The target is a TusE/DsrC/DsvC family sulfur relay protein from Desulfobacter, or possibly one domain of it. The site is a mostly helical surface where acidic side chains and lysines surround aromatic and aliphatic patches. The binder is a nanobody, with residues numbered sequentially along each chain rather than by an antibody scheme. All structures and effects on binding described here are computed predictions, not measurements.

Target sequence: MATLEFNGKTFEIDEDGFLLDYNMYNEEWVKYVQTQEGIDEMTDEHWKLVEVLQDYYEKNGIAPMVRVLSKLTKFKLKHIYELFPSGPGKGACKMAGLPKPTGCV

Starting nanobody, the first lead: QVQLQESGGGLVQSGGSLRLSCAASRNILSFSTMGWYRQAPGNQRELVASIKRSGAIIYVDSVKGRFTISRDIAENTVYLQMNSLNPEDTAVYYCKGMEILRDELYEYWGKGTQVTVSS

Here is the predicted structure of the unmutated complex.
């Protein structure tokens, strides 16, 4: 368990940098992960990934498997890596405020 | 069939205010997220503000402090109060709702409402 400060906001994170409390997700968390991923501008496709991950997590209590995420978004895995260089797990799921995924790589 | 209808756009002078409304054809809490997007000519569509079912709100930097997203659940309507408008806010503003139903993603977009800010 660790503490992260970014732009005057404090976040509690696990040892891999994932948010411990999903309800702490906010715009500053997005900016923090955006900085870590090297994403200059969030696009509609970035937001689509984040929102799909959040909706799925809110309904199911876990992140979707990559195959499910790809089916829902119609994004191939390569495209997900183009949007989030750290991939669907360490990139997109982290930005979405999800805990460290077991299914989303 | 879900329908989202924007209203409240128009022409306004710099420094002015507008209030956009997005009326949904069903209960807005059925969507995990609703939001406002905008697109200026020659640009990609961008998020302006969003509100989750839980009430959590995101604003992009360019509008923070000037725009306020809100909702009236009883009227199935999401609002965007836009204050201190400047010419860079000129765009078509779109309402978006999103849900996953039976393992299928459904994205709903309104037709958009034009906001024009003159200097």
């Amino acid at each position: 368990m660790a503490t992260l400060e970014f732009n005057g906001k404090t976040f509690e994170i696990d040892e891999d940098g994932f948010l411990l409390d999903y309800n702490m997700y906010n715009e500053e968390w997005v900016k923090y992960v955006q900085t870590q991923e090297g994403i200059d501008e969030m696009t509609d496709e970035h937001w689509k990934l984040v929102e799909v991950l959040q909706d799925y997590y809110e309904k199911n209590g876990i992140a979707p498997m990559v195959r499910v995420l790809s089916k829902l978004t119609k994004f191939k895995l390569k495209h997900i890596y183009e949007l989030f260089p750290s991939g669907p797990g360490k990139g997109a799921c982290k930005m979405a405020g999800l805990p460290k995924p077991t299914g989303c790589v | 069939q879900v329908q989202l209808q924007e209203s409240g756009g128009g022409l306004v002078q710099s420094g002015g205010s507008l209030r956009l409304s997005c009326a949904a054809s069903r209960n807005i809490l059925s969507f995990s997220t609703m939001g406002w997007y905008r697109q200026a000519p020659g640009n990609q569509r961008e998020l302006v503000a969003s509100i989750k079912r839980s009430g959590a709100i995101i604003y992009v930097d360019s509008v923070k402090g000037r725009f306020t997203i809100s909702r009236d659940i009883a009227e199935n309507t999401v609002y965007l109060q836009m204050n201190s408008l400047n010419p860079e806010d000129t765009a078509v503003y779109y309402c978006k709702g999103m849900e996953i139903l039976r393992d299928e993603l459904y994205e709903y977009w309104g037709k958009g409402t034009q906001v024009t800010v003159s200097s």

Problem: Binder Lys52, in CDR2, packs against and hydrogen-bonds to target Gln54 and forms a salt bridge with target Glu58. What does Lys52 to Arg do?

Solution: The substitution is predicted to be tolerated, and the current lead stays. Arginine makes the same contacts, probably because it too offers a long chain with a positive tip. Elsewhere, binder Leu105 comes to touch target Lys48.

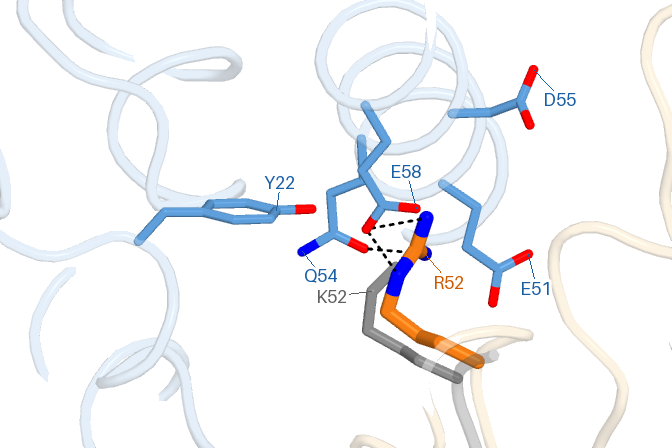
Lys52 to Arg near target Gln54, Asp55 and Glu58, with the old side chain gray, the new one orange and target residues blue. In every panel, a dashed line is a polar contact in that particular model; a bond that most other predictions lack is treated as absent in the text.

Problem: Binder Leu105, in CDR3, rests against target Val52 and Leu72. How does Leu105 to Ala fare?

Solution: It is predicted to be neutral and is not kept. Alanine gives up that packing but makes a backbone-to-backbone hydrogen bond with target Leu72, while binder Ile100 trades target Leu72 for Val52. The gains and losses may cancel.

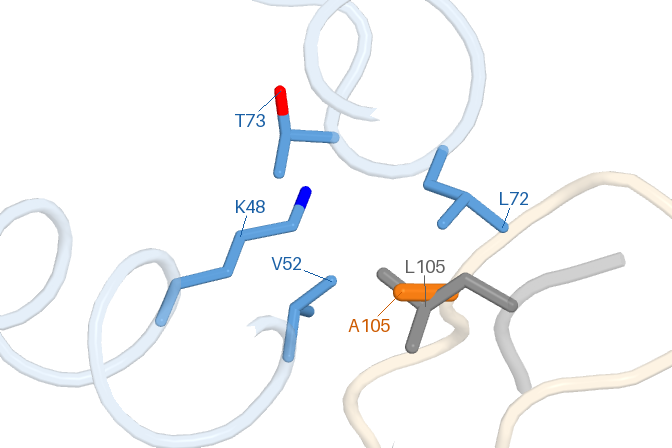
Leu105 to Ala beside target Val52 and Leu72.

Problem: Binder Ser32, in CDR1, lies against target Asp55 and hydrogen-bonds to it. What follows from Ser32 to Gly?

Solution: This design is predicted to boost binding and becomes the current lead. Glycine only grazes target Asp55, so the contacts do not explain the gain. The loop may benefit from extra room or backbone freedom.

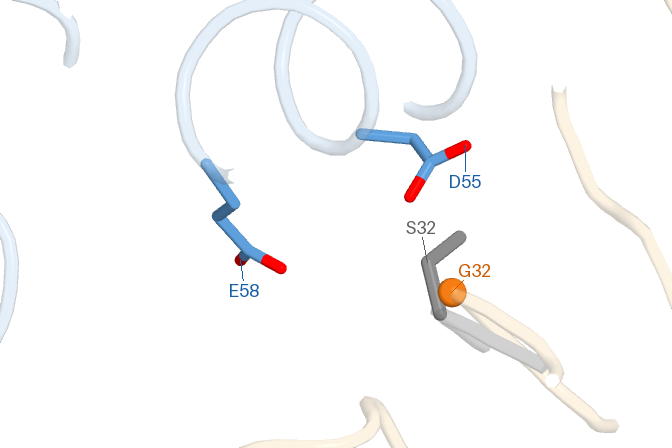
Ser32 to Gly near target Asp55 and Glu58.

Problem: Binder Ala56, in CDR2, has no consistent contact with the target. What is the effect of Ala56 to Arg?

Solution: Arginine is predicted to be severely damaging and is discarded. No reliable bound arrangement emerges, so there are no new contacts to read. Perhaps the long side chain cannot fit beside the nearby target surface.

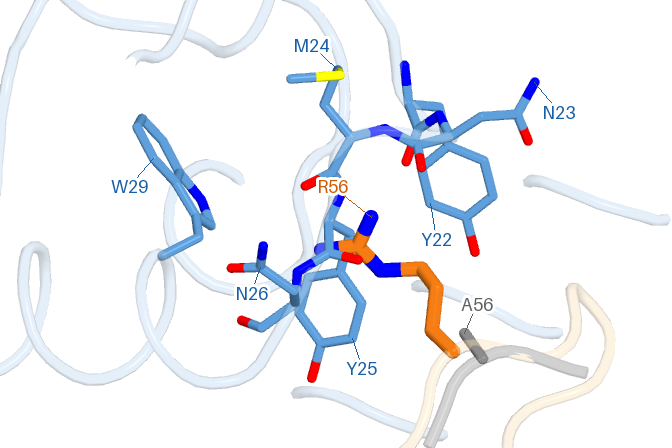
Ala56 to Arg, overlaid on the earlier design's pose near target Tyr22, Tyr25 and Asn26.

Problem: Binder Asp103, in CDR3, just brushes target Leu72. What happens with Asp103 to Gly?

Solution: The substitution is predicted to destabilize the complex greatly, leaving the binder's placement uncertain, and the lead is unchanged. Losing so faint a contact does not account for this. Aspartate may help shape CDR3, which glycine could loosen.

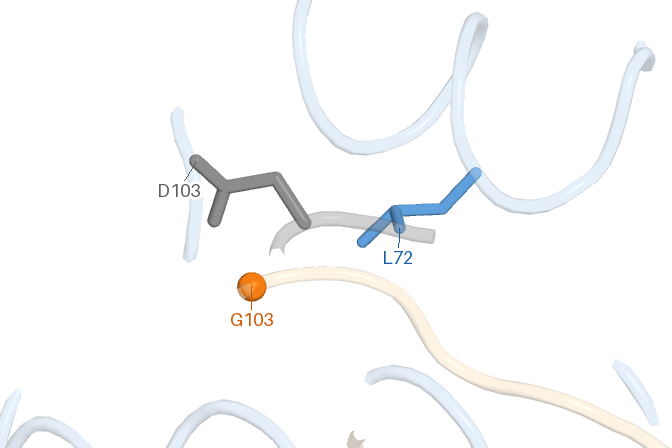
Asp103 to Gly, overlaid on the earlier design's pose near target Leu72.

Problem: Binder Ile100, in CDR3, packs against target Asp55, Tyr56 and Leu72, and makes backbone hydrogen bonds to target Asp55 and Lys59. How does Ile100 to Gly compare?

Solution: Glycine is predicted to diminish binding, so isoleucine stays. The hydrogen bonds survive but the packing disappears, suggesting that the hydrophobic side chain contributes by covering this patch.

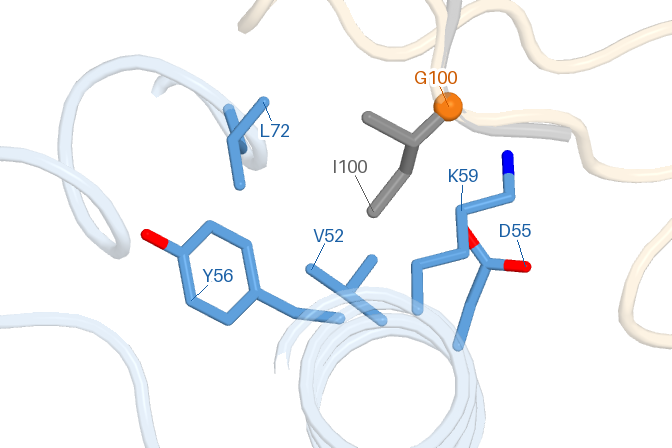
Ile100 to Gly among target Asp55, Tyr56, Lys59 and Leu72.

Problem: Binder Ile58, in CDR2, sits against target Tyr25, Asn26, Glu27 and Trp47. What does Ile58 to Phe bring?

Solution: Predicted to be advantageous, this design takes over as the current lead. Phenylalanine keeps those neighbors and also reaches target Val30, so its broad ring probably fills the patch better. The gain comes despite lost contacts between binder Thr33 and target Glu51, binder Tyr37 and target Asp44, and binder Arg53 and target Glu58.

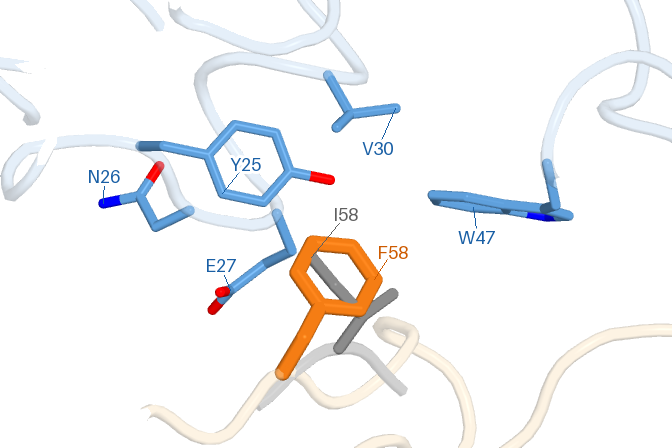
Ile58 to Phe with target Tyr25, Asn26, Glu27, Val30 and Trp47.

Problem: Binder Arg53, in CDR2, now makes only glancing contact with target Asp55. What comes of Arg53 to Ser?

Solution: The substitution is predicted to stabilize the complex and is carried forward. Serine has no lasting target contact, but binder Thr33 gains hydrogen bonds to target Asp55, and binder Lys52 forms a salt bridge with that same aspartate. Removing a bulky, little-used side chain may let its neighbors settle closer.

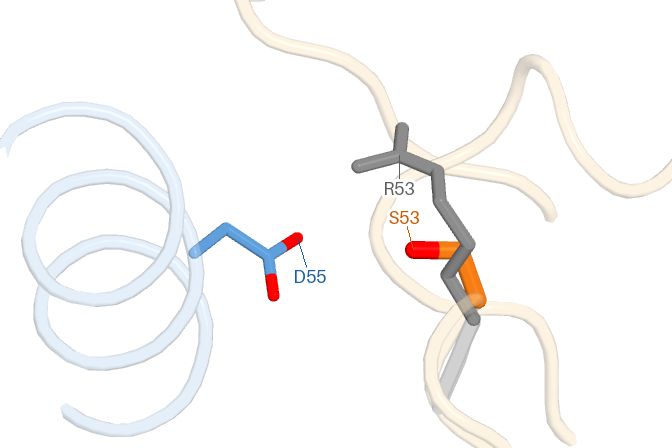
Arg53 to Ser near target Asp55.

Problem: In the current lead, binder Leu105 still packs against target Val52 and Leu72. What does Leu105 to Ala do in this setting?

Solution: Here it is predicted to boost binding, and it joins the lead. As before, alanine makes the backbone hydrogen bond with target Leu72, and binder Ile100 lets go of that leucine. This time binder Asp103 also packs against target Lys71 and forms a salt bridge with it, while binder Asp61 gains a backbone hydrogen bond to target Glu27. The intervening substitutions may have enabled this fit, though none can be singled out. A substitution that is neutral in one design can matter in another.

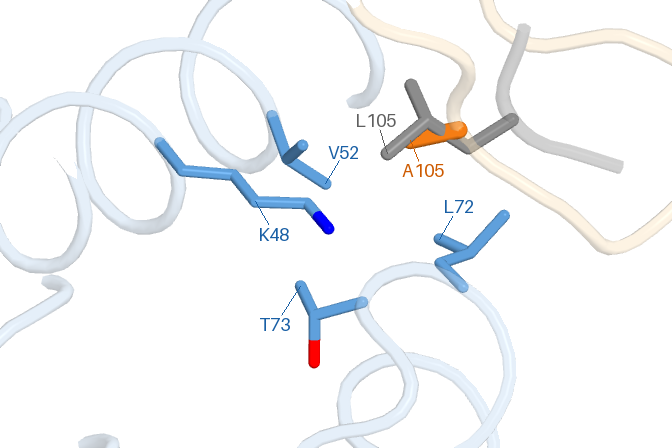
Leu105 to Ala near target Lys48, Val52, Leu72 and Thr73.

Problem: Binder Phe58 contacts target Tyr25, Asn26, Glu27, Val30 and Trp47. How does Phe58 to Tyr fare?

Solution: Tyrosine is predicted to be tolerated, without displacing the current lead. It touches the same residues, which suggests that the ring does the work and the hydroxyl adds little.

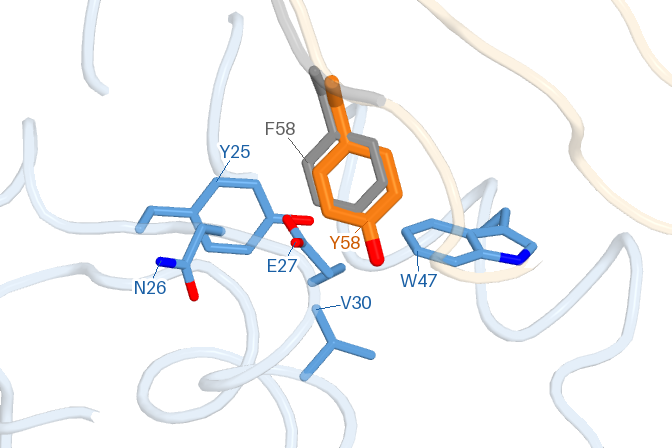
Phe58 to Tyr with target Tyr25, Asn26, Glu27, Val30 and Trp47.

Problem: Binder Lys52 now hydrogen-bonds to target Gln54, lies along target Gln54 and Glu58, and forms a salt bridge with target Asp55. What is the effect of Lys52 to Tyr?

Solution: Binding is predicted to diminish sharply, and lysine is retained. The binder has no dependable position on the target. Since arginine is tolerated in an earlier design, this acidic region probably suits a flexible, positive side chain better than a rigid, neutral ring.

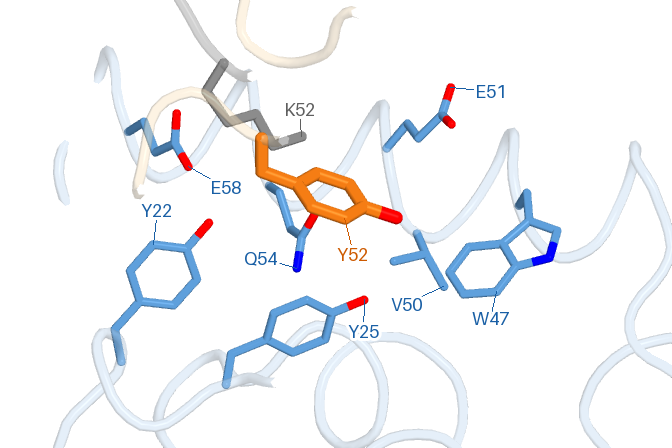
Lys52 to Tyr near target Glu51, Gln54 and Glu58.

Problem: Binder Phe58 spans target Tyr25, Asn26, Glu27, Val30 and Trp47. What follows from Phe58 to Leu?

Solution: Leucine is predicted to be damaging and is set aside. Like isoleucine, it misses target Val30, probably for lack of reach. Hydrogen bonds from binder Gln44 to target Glu41 and binder Ser54 to target Glu58 also go, as does packing of binder Val60 on target Glu27. A new salt bridge from binder Lys64 to that glutamate apparently does not compensate.

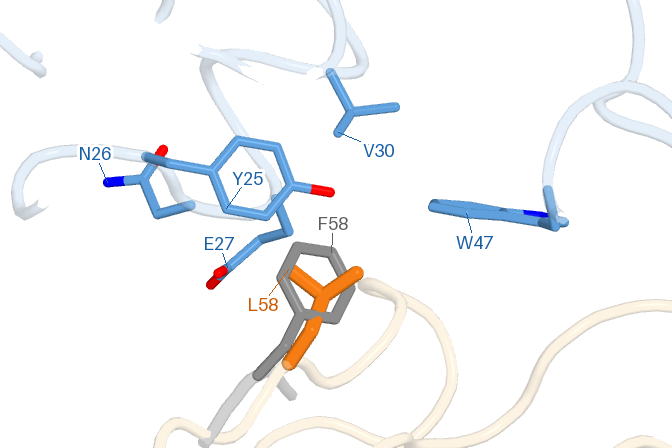
Phe58 to Leu with target Tyr25, Asn26, Glu27, Val30 and Trp47.

Problem: With binder Phe58 covering that same target patch, what does Phe58 to Val do?

Solution: This design is predicted to destabilize the complex severely, so phenylalanine remains. Valine reaches only target Tyr25. The hydrogen bonds of binder Gln44 and Ser54 again vanish, along with the backbone bond between binder Thr33 and target Asp55. Binder Ile100 regains target Leu72, but binder Glu107 approaches the like-charged target Glu51. Underfilling this patch seems to unsettle the wider interface.

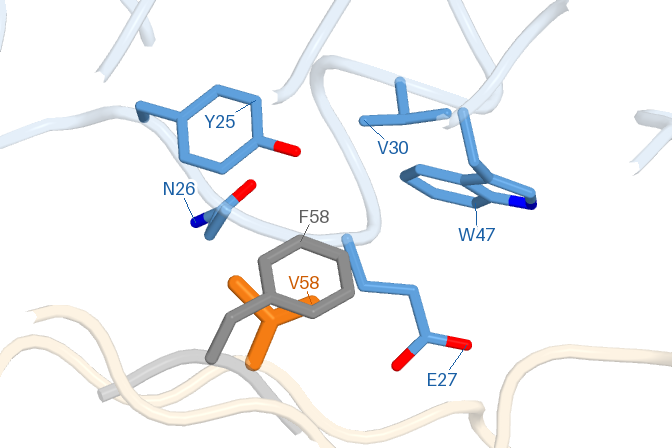
Phe58 to Val with target Tyr25, Asn26, Glu27, Val30 and Trp47.

Problem: Binder Gly32 lightly touches target Asp55. What happens with Gly32 to Asp?

Solution: Aspartate is predicted to be highly damaging and is not adopted. No trustworthy complex is obtained. Repulsion from target Asp55 is a plausible cause, and since glycine also outperforms serine, crowding may contribute.

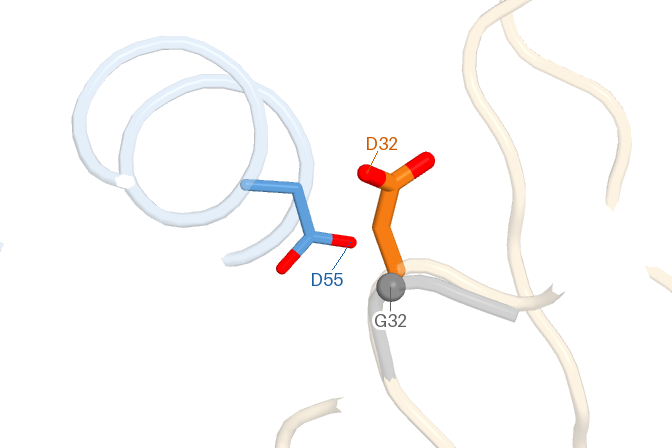
Gly32 to Asp, overlaid on the earlier design's pose near target Asp55.

Problem: Binder Glu104, in CDR3, forms a salt bridge with target Lys74. How does Glu104 to Tyr compare?

Solution: The predicted effect is neutral, and the current lead stands. Tyrosine packs against target Lys71 and Lys74. Lysine's hydrocarbon stem can support a ring, which may offset the lost charge pair.

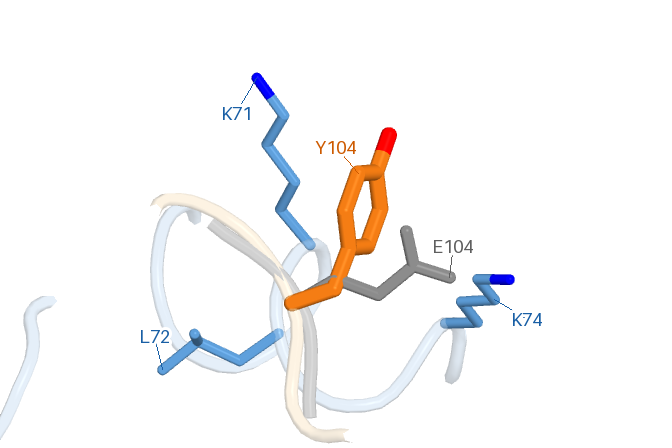
Glu104 to Tyr near target Lys71, Leu72 and Lys74.

Problem: Starting again from binder Glu104 and its salt bridge with target Lys74, what does Glu104 to Phe do?

Solution: It too is predicted to be tolerated, and glutamate stays. Phenylalanine rests against the same target lysines as tyrosine, implying that the hydroxyl matters little here.

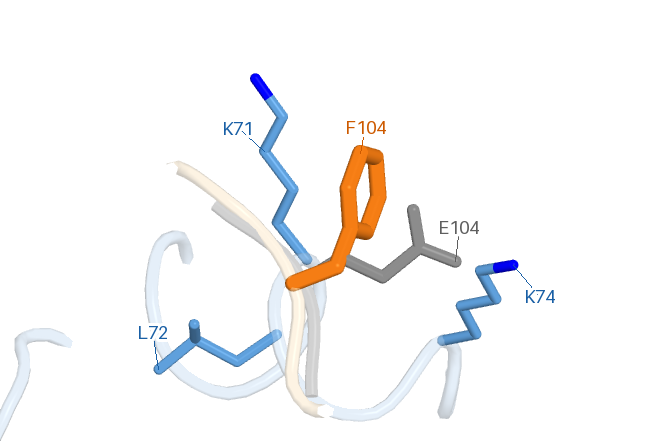
Glu104 to Phe near target Lys71, Leu72 and Lys74.

The best design overall carries Ser32 to Gly, Arg53 to Ser, Ile58 to Phe and Leu105 to Ala. It is predicted to bind far better than the starting nanobody, and its interface is modelled with confidence.

Final sequence: QVQLQESGGGLVQSGGSLRLSCAASRNILSFGTMGWYRQAPGNQRELVASIKSSGAIFYVDSVKGRFTISRDIAENTVYLQMNSLNPEDTAVYYCKGMEILRDEAYEYWGKGTQVTVSS

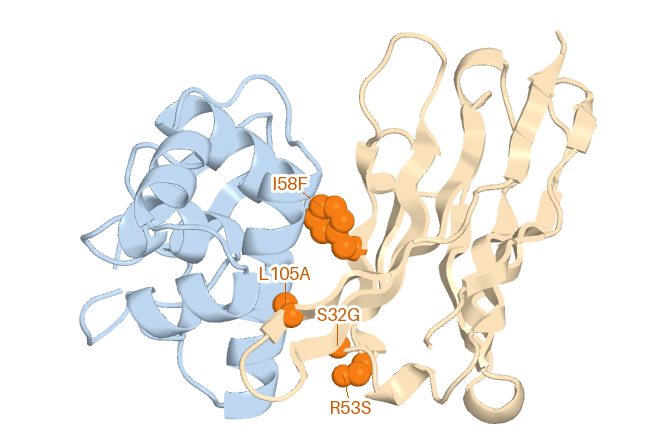
The whole final complex, with the target pale blue, the binder pale orange and side chains that differ from the start as orange spheres.

For this target, the predictions favor an aromatic ring at binder position 58, reaching target Val30 as well as Tyr25 and Trp47. They favor a long positive side chain at binder 52, beside target Gln54, Asp55 and Glu58, and hydrophobic bulk at binder 100 against target Asp55 and Tyr56. Small residues suit binder 32, 53 and, in the later setting, 105. Binder 103 does better as aspartate, which ends up paired with target Lys71, while 104 accepts glutamate or a ring.

Untested binder residues also support the modelled interface. Thr33 hydrogen-bonds to target Asp55, Tyr37 and Leu47 pack on target Trp47, and Met98 covers target Glu51 and Val52. Binder Arg45, Lys96 and Glu107 pair with target Asp44, Glu51 and Lys48, respectively.

The predictions argue against putting aspartate at binder 32, tyrosine at 52, arginine at 56, a smaller aliphatic side chain at 58, or glycine at 100 or 103.